Student: The target is a phosphopantetheine-binding protein from Flavobacterium psychroterrae: QYVAPVTDLEIELVKIWQEVLGVETIGITDNFFELGGHSLSATVVINKIMKSLNIEISLRDFLFKNDIRGIAEVISEREWLTTEVSFKNEIII

The starting antibody Fv, numbered sequentially along each chain, is: VH: QVQLQQPGAELVKPGASVKLSCKASGYTSKLNNINWVKQRPGQGLEWIGNIGLLSRRSHYNEKFKNKATLTVDTSSSTAYMQLSSLTSDDSAVYYCANFTQISAYWGQGTLVTVSA VL: DIVMTQAAPSVPVTPGESVSISCRSSKSLLDSNGNTYLYWFLQRPGQSPQLLIYRVSNRASGVPDRFSGSGSGTAFTLRISRVEAEDVGVYYCLQRSPYSSTFGAGTKLELK

Folding the sequences together gives this model.
Amino acid sequence: QYVAPVTDLEIELVKIWQEVLGVETIGITDNFFELGGHSLSATVVINKIMKSLNIEISLRDFLFKNDIRGIAEVISEREWLTTEVSFKNEIII
Amino acid sequence: QVQLQQPGAELVKPGASVKLSCKASGYTSKLNNINWVKQRPGQGLEWIGNIGLLSRRSHYNEKFKNKATLTVDTSSSTAYMQLSSLTSDDSAVYYCANFTQISAYWGQGTLVTVSA
Amino acid sequence: DIVMTQAAPSVPVTPGESVSISCRSSKSLLDSNGNTYLYWFLQRPGQSPQLLIYRVSNRASGVPDRFSGSGSGTAFTLRISRVEAEDVGVYYCLQRSPYSSTFGAGTKLELK
């Protein structure tokens, strides 16, 4: 059953899923692995989330929360703790 | 690096509501959360709550859950806190802040005065 | 909710002395991943708070090395060696967690 994205976060996650999987229609409860995902493509999604949203997701998190709704919950639990991103003239770690 | 801009003061009447703004500027592309903090004159800091800019979920100190409502407008990079049913106990400076693992960026605070 | 206690509301000091400010939590701040999100802030008169120490013992950028933090579990200390006049203000500890944060009541550092 298709469940449309509603929040801006869900919409951004749909874009990331589409980019990695090459699937045009993705609902927020669609299982990543049933859409043709695997551990390597999950790692690509994880990296895109870190780069665009500044949230660390582990492969273990992804395996337990295998749809966009679940990953959005993980993100909401972790956004309280922002990590500063390194730039060549802005590295402060 | 990140700057948080707040109005300097608000004068409001008892029983009314006020909506305080916190506009983010500078390097904001990775800004994920805004915290709100109350400080009454001569007193300490009280954490009111936070809001996640990605999820739009809010978490509140139990003391403030029926007083404060946190929202965001990501298109304008502005966080808001609405205070309802104002009394003299609500007269205070209200800060917005972004906390990272290694840094904290504070607004200059808005002085809210509740006066008849 | 976690209560943060700073037992001393003020500490008088002579410039050049060393002082310690205590902060205690009602429950352990050691999380299941081995992390402790305990922070120290200084608020000088008329200013917004500024971060001094993050994650118990790490100095924030630009903070002099005469400030140091220590502790674990439920008991934490901010130490200021060779206090200077610019160190006057109110020091707050803050615990952070995913769903809430709590400040201590503050400890005012005063010149004698």

Tutor: All structures and binding effects here are computational predictions, not experimental measurements.

Student: What does heavy-chain p.Asn33Gly + p.Leu54Arg + p.Arg57Ile do?

Tutor: It is predicted to bind far worse than the start. Originally, Asn33 in CDR-H1 hydrogen-bonds to target Glu79, Trp80 and Thr82. In CDR-H2, Leu54 rests against target Leu53, Ile55 and Ile75, and Arg57 forms a salt bridge with target Glu73. Putting a charge into that hydrophobic patch may be costly, but the candidate has no reliable pose, and no substitution can be singled out.

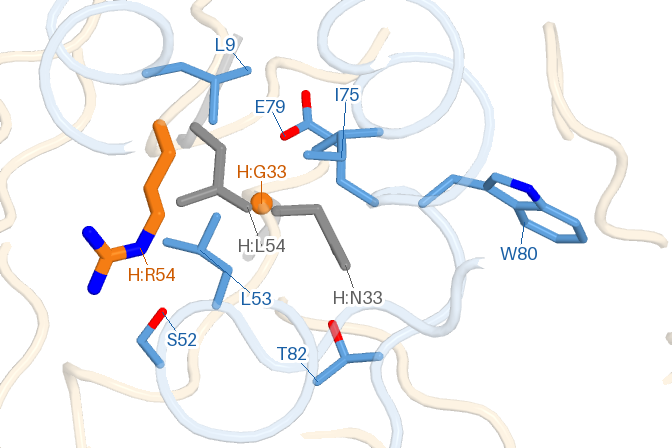
Heavy-chain p.Leu54Arg + p.Asn33Gly overlaid on the earlier pose near target Leu53, Ile75 and Trp80, with old side chains gray, new ones orange and target residues blue. Only one of the repeated predictions is pictured each time, with dashes for its possible hydrogen bonds; the text follows the consensus of the predictions, so the two can differ.

Student: What about heavy-chain p.Asn33Ser + p.Leu54Ile + light-chain p.Ser97Leu?

Tutor: Predicted affinity increases, making this the best design so far. Ile54 stays against target Ile55 and Ile75, Ser33 gives up the asparagine's hydrogen bonds, and light-chain position 97 in CDR-L3 still only grazes target Trp80. The pose shifts, bringing heavy-chain Trp47 onto that tryptophan. The credit belongs to the combination.

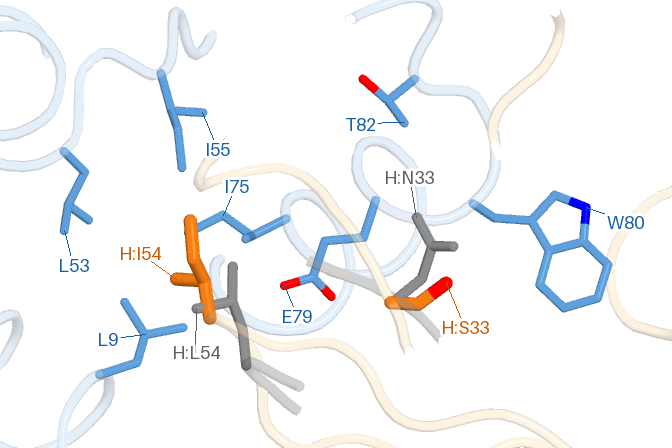
Heavy-chain p.Leu54Ile + p.Asn33Ser near target Ile55, Ile75 and Glu79.

Student: And heavy-chain p.Tyr27Ser?

Tutor: The predicted effect is negative. In CDR-H1, tyrosine lies against target Phe87, Lys88, Asn89 and Ile91, whereas serine just brushes target Ser86. Losing the ring's broad surface probably accounts for it.

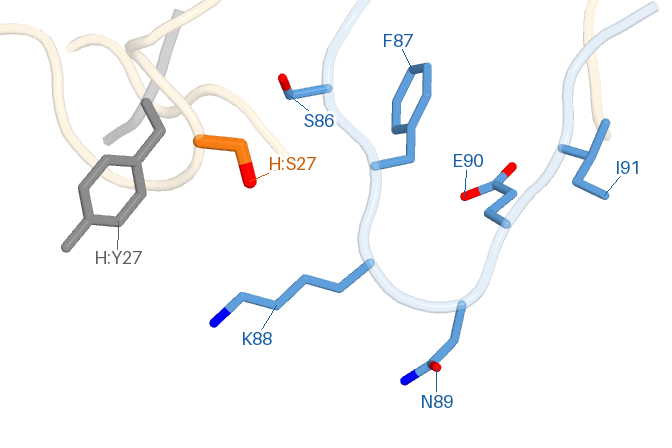
Heavy-chain p.Tyr27Ser beside target Phe87, Lys88, Asn89 and Ile91.

Student: How does heavy-chain p.Arg57Ile fare alone?

Tutor: It brings a large predicted gain and is carried forward. In the shifted pose, arginine has no salt bridge and hardly reaches target Ala72, Glu73 and Ser76. Isoleucine settles against all three, suggesting that this helix face suits a compact nonpolar group. The first candidate's other substitutions apparently masked this benefit.

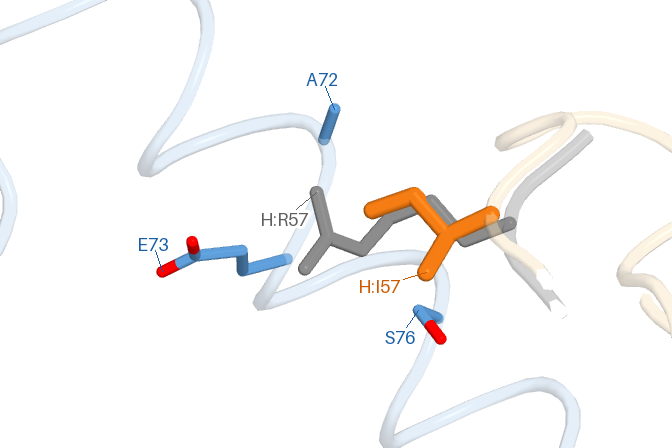
Heavy-chain p.Arg57Ile beside target Ala72, Glu73 and Ser76.

Student: What happens with heavy-chain p.Asn32Leu?

Tutor: It underperforms the best design so far in silico. This CDR-H1 residue trades contact with target Phe87 for target Glu79 and Thr82, and the pose moves. Those polar neighbors may be poor partners for leucine.

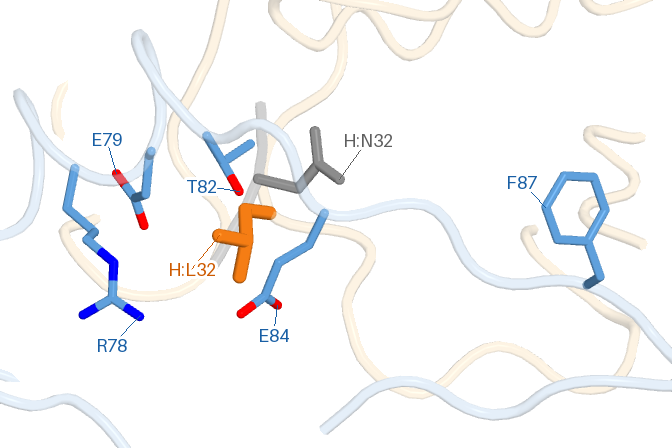
Heavy-chain p.Asn32Leu near target Glu79, Thr82 and Phe87.

Student: And heavy-chain p.Ser55Ala?

Tutor: Predicted affinity decreases. Alanine preserves this CDR-H2 position's packing with target Ile75 and Ser76 and its backbone hydrogen bond to target Glu79. It lacks the hydroxyl that makes serine's second bond to that glutamate, which likely explains the loss.

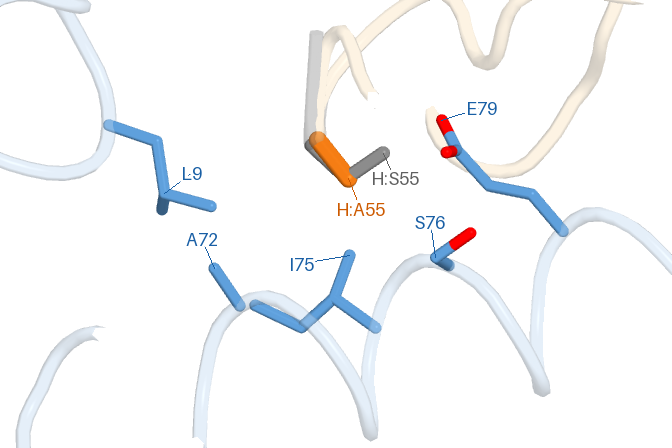
Heavy-chain p.Ser55Ala beside target Ile75, Ser76 and Glu79.

Student: What about heavy-chain p.Leu31Val?

Tutor: Predicted binding is about the same, so Leu31 stays in CDR-H1. Both side chains lean on target Arg78 and Glu79. The valine candidate adds a backbone hydrogen bond to target Thr82, while heavy-chain Gln101 loses packing there, perhaps an even trade.

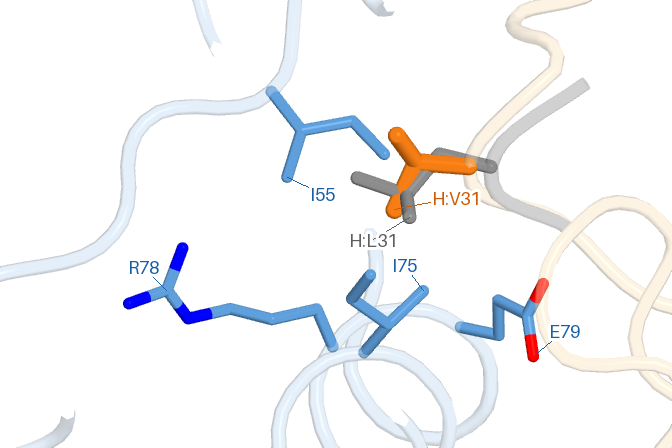
Heavy-chain p.Leu31Val beside target Arg78 and Glu79.

Student: What does heavy-chain p.Ser55Asn do?

Tutor: The predicted loss is large. Serine fits against target Ile75 and Ser76 while bonding to target Glu79; with asparagine, no dependable pose emerges. An amide can also donate hydrogen bonds, but may be too bulky here. Together with alanine, this suggests that both small size and the hydroxyl matter.

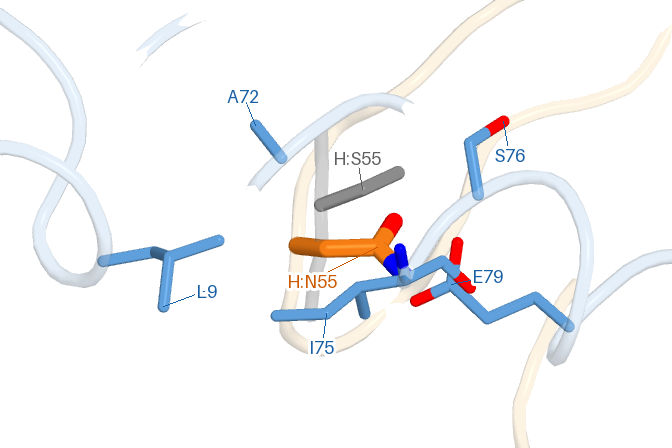
Heavy-chain p.Ser55Asn overlaid on the earlier pose near target Ile75, Ser76 and Glu79.

Student: And heavy-chain p.Gln101Leu?

Tutor: The predicted effect is neutral, and Gln101 remains in CDR-H3. Leucine loses a hydrogen bond to target Leu81's backbone, but still touches target Leu81 and Thr83 and keeps the backbone pairing with target Thr82. The amide seems dispensable.

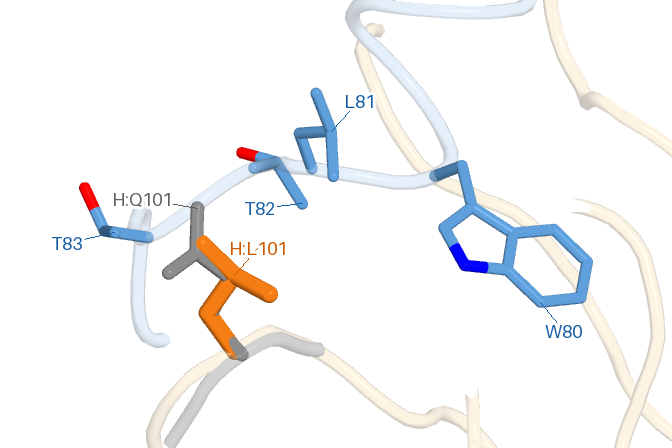
Heavy-chain p.Gln101Leu beside target Leu81, Thr82 and Thr83.

Student: How about heavy-chain p.Ile34Met + p.Gly52Tyr + p.Leu53Ser?

Tutor: This candidate is predicted to bind much worse. Position 34 makes no lasting target contact either way, and position 53 keeps its backbone bond to target Glu79. In CDR-H2, Gly52 only skims that glutamate, whereas tyrosine presses on target Ser76, Glu79 and Trp80. The pose shifts, and heavy-chain Trp47, Asn50 and His59 all lose target Trp80. Crowding by tyrosine is plausible, though untested alone.

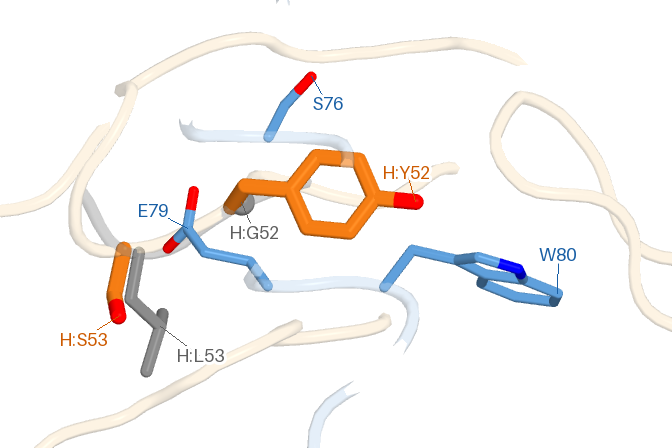
Heavy-chain p.Gly52Tyr + p.Leu53Ser near target Ser76, Glu79 and Trp80.

Student: What happens with heavy-chain p.Arg56Ser?

Tutor: It outperforms in silico and becomes the best design so far. Serine keeps this CDR-H2 position against target Thr7 but gives up a salt bridge to target Asp8, which now hydrogen-bonds to heavy-chain framework Thr74. Heavy-chain Thr28 also gains contact with target Lys88. The salt bridge may not repay the cost of immobilizing a long arginine.

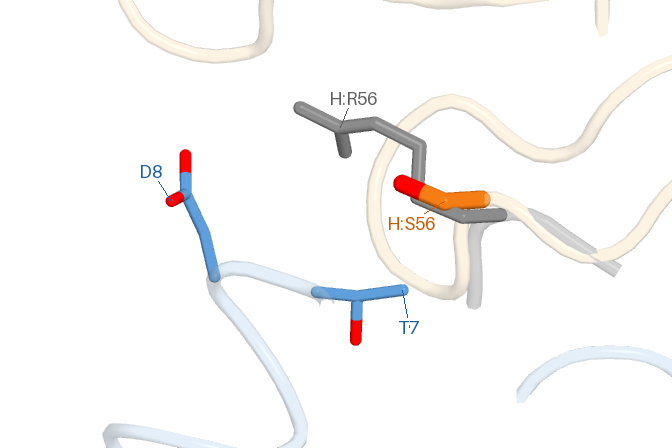
Heavy-chain p.Arg56Ser beside target Thr7 and Asp8.

Student: And heavy-chain p.Tyr27Arg + p.Leu53Phe + p.Ser103Thr?

Tutor: Their predicted effect is negative. Position 27 loses its now faint contact with target Ser86, Phe87 and Lys88, and position 103 in CDR-H3 stops brushing target Val85. Phe53 retains the backbone bond to target Glu79. Heavy-chain Thr28 and Leu31 also lose packing, so a loosened CDR-H1 may contribute, but the individual effects cannot be separated.

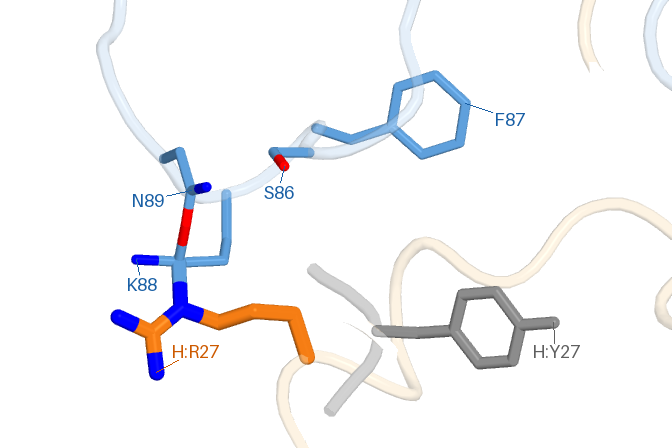
Heavy-chain p.Tyr27Arg near target Ser86, Phe87 and Lys88.

Student: What about heavy-chain p.Ser33Asn?

Tutor: Predicted affinity is essentially unchanged, so Ser33 stays. Restoring asparagine turns a glancing contact with target Glu79 into a hydrogen bond to its backbone, without evident benefit. This suggests that serine is not what drives the second candidate's gain.

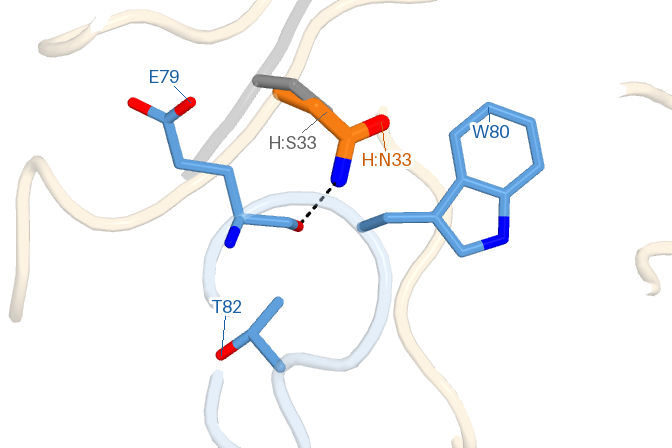
Heavy-chain p.Ser33Asn near target Glu79, Trp80 and Thr82.

Student: And heavy-chain p.Leu53Met?

Tutor: There is no clear predicted change, and leucine is kept. Both residues bond to target Glu79 through their backbone, which may explain the tolerance. Heavy-chain Thr28, His59 and Thr74 lose their contacts with target Lys88, Trp80 and Asp8, respectively, so those particular contacts seem inessential.

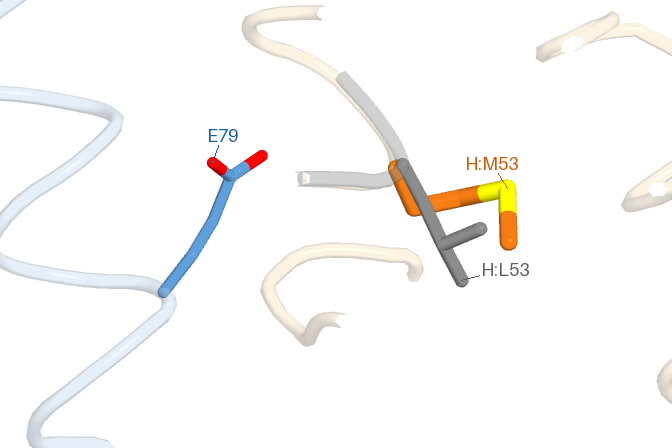
Heavy-chain p.Leu53Met beside target Glu79.

Student: What does heavy-chain p.Gly26Lys + p.Ser33Lys + light-chain p.Tyr99His do?

Tutor: Predicted affinity decreases sharply. Position 26 in CDR-H1 loses its backbone pairing with target Lys88, and position 33 goes from grazing target Glu79 to grazing target Thr82. In CDR-L3, histidine loses tyrosine's packing on target Glu77 and Trp80. The pose shifts, and although light-chain Tyr37 reaches target Trp80, heavy-chain Trp47 and Asn50 leave it. Disrupting that tryptophan's surroundings may be the cost, but no single substitution can be blamed.

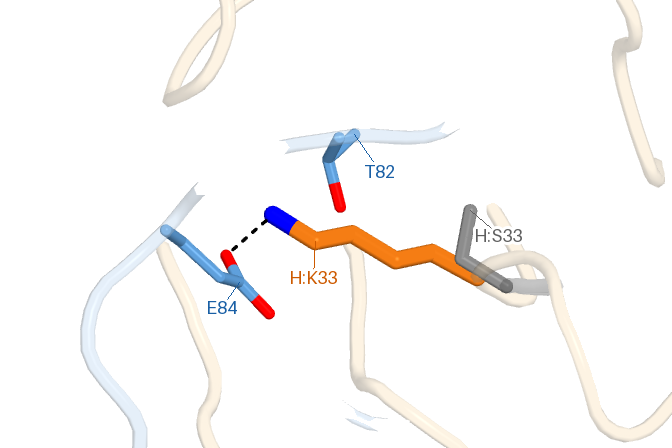
Heavy-chain p.Ser33Lys near target Thr82 and Glu84, with the earlier binder overlaid on the new pose.

Student: Which design is best overall?

Tutor: The one carrying heavy-chain p.Asn33Ser + p.Leu54Ile + p.Arg56Ser + p.Arg57Ile + light-chain p.Ser97Leu. It is predicted to bind far better than the start, with a confidently modelled interface: VH: QVQLQQPGAELVKPGASVKLSCKASGYTSKLNSINWVKQRPGQGLEWIGNIGLISSISHYNEKFKNKATLTVDTSSSTAYMQLSSLTSDDSAVYYCANFTQISAYWGQGTLVTVSA VL: DIVMTQAAPSVPVTPGESVSISCRSSKSLLDSNGNTYLYWFLQRPGQSPQLLIYRVSNRASGVPDRFSGSGSGTAFTLRISRVEAEDVGVYYCLQRLPYSSTFGAGTKLELK

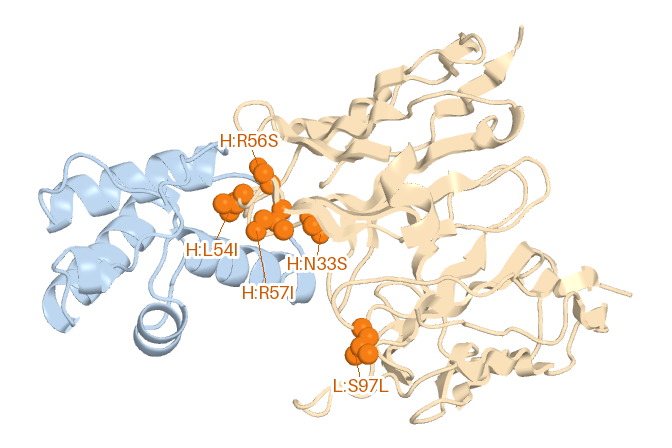
The whole final complex, with the target pale blue, the binder pale orange and side chains differing from the start as orange spheres.

Student: So what does this target want from a binder?

Tutor: The predictions favor a close fit around target Glu79 and Trp80. Heavy-chain positions 53 to 55 hold the glutamate through their backbones, helped by Ser55's small hydroxyl side chain. Heavy-chain Trp47, Asn50 and His59 and light-chain Arg96, Pro98 and Tyr99 surround the tryptophan.

Nearby, they favor branched nonpolar residues: heavy-chain Ile54 against target Leu9, Ile55 and Ile75, and heavy-chain Ile57 against target Ala72, Glu73 and Ser76. Serine is preferred to arginine at heavy-chain 56, despite the acidic neighbor. Along the target's loop, heavy-chain Gln101 and Gly26 pair backbones with target Thr82 and Lys88, and heavy-chain Tyr27 and Asn32 are worth retaining.

Heavy-chain 31, 33, 53 and 101 tolerate the modest single substitutions tried. The predictions argue against removing the hydroxyl or adding bulk at heavy-chain 55 and, less certainly because they come from combinations, against bulk at heavy-chain 52, charge at heavy-chain 54 and changes that pull several residues off target Trp80.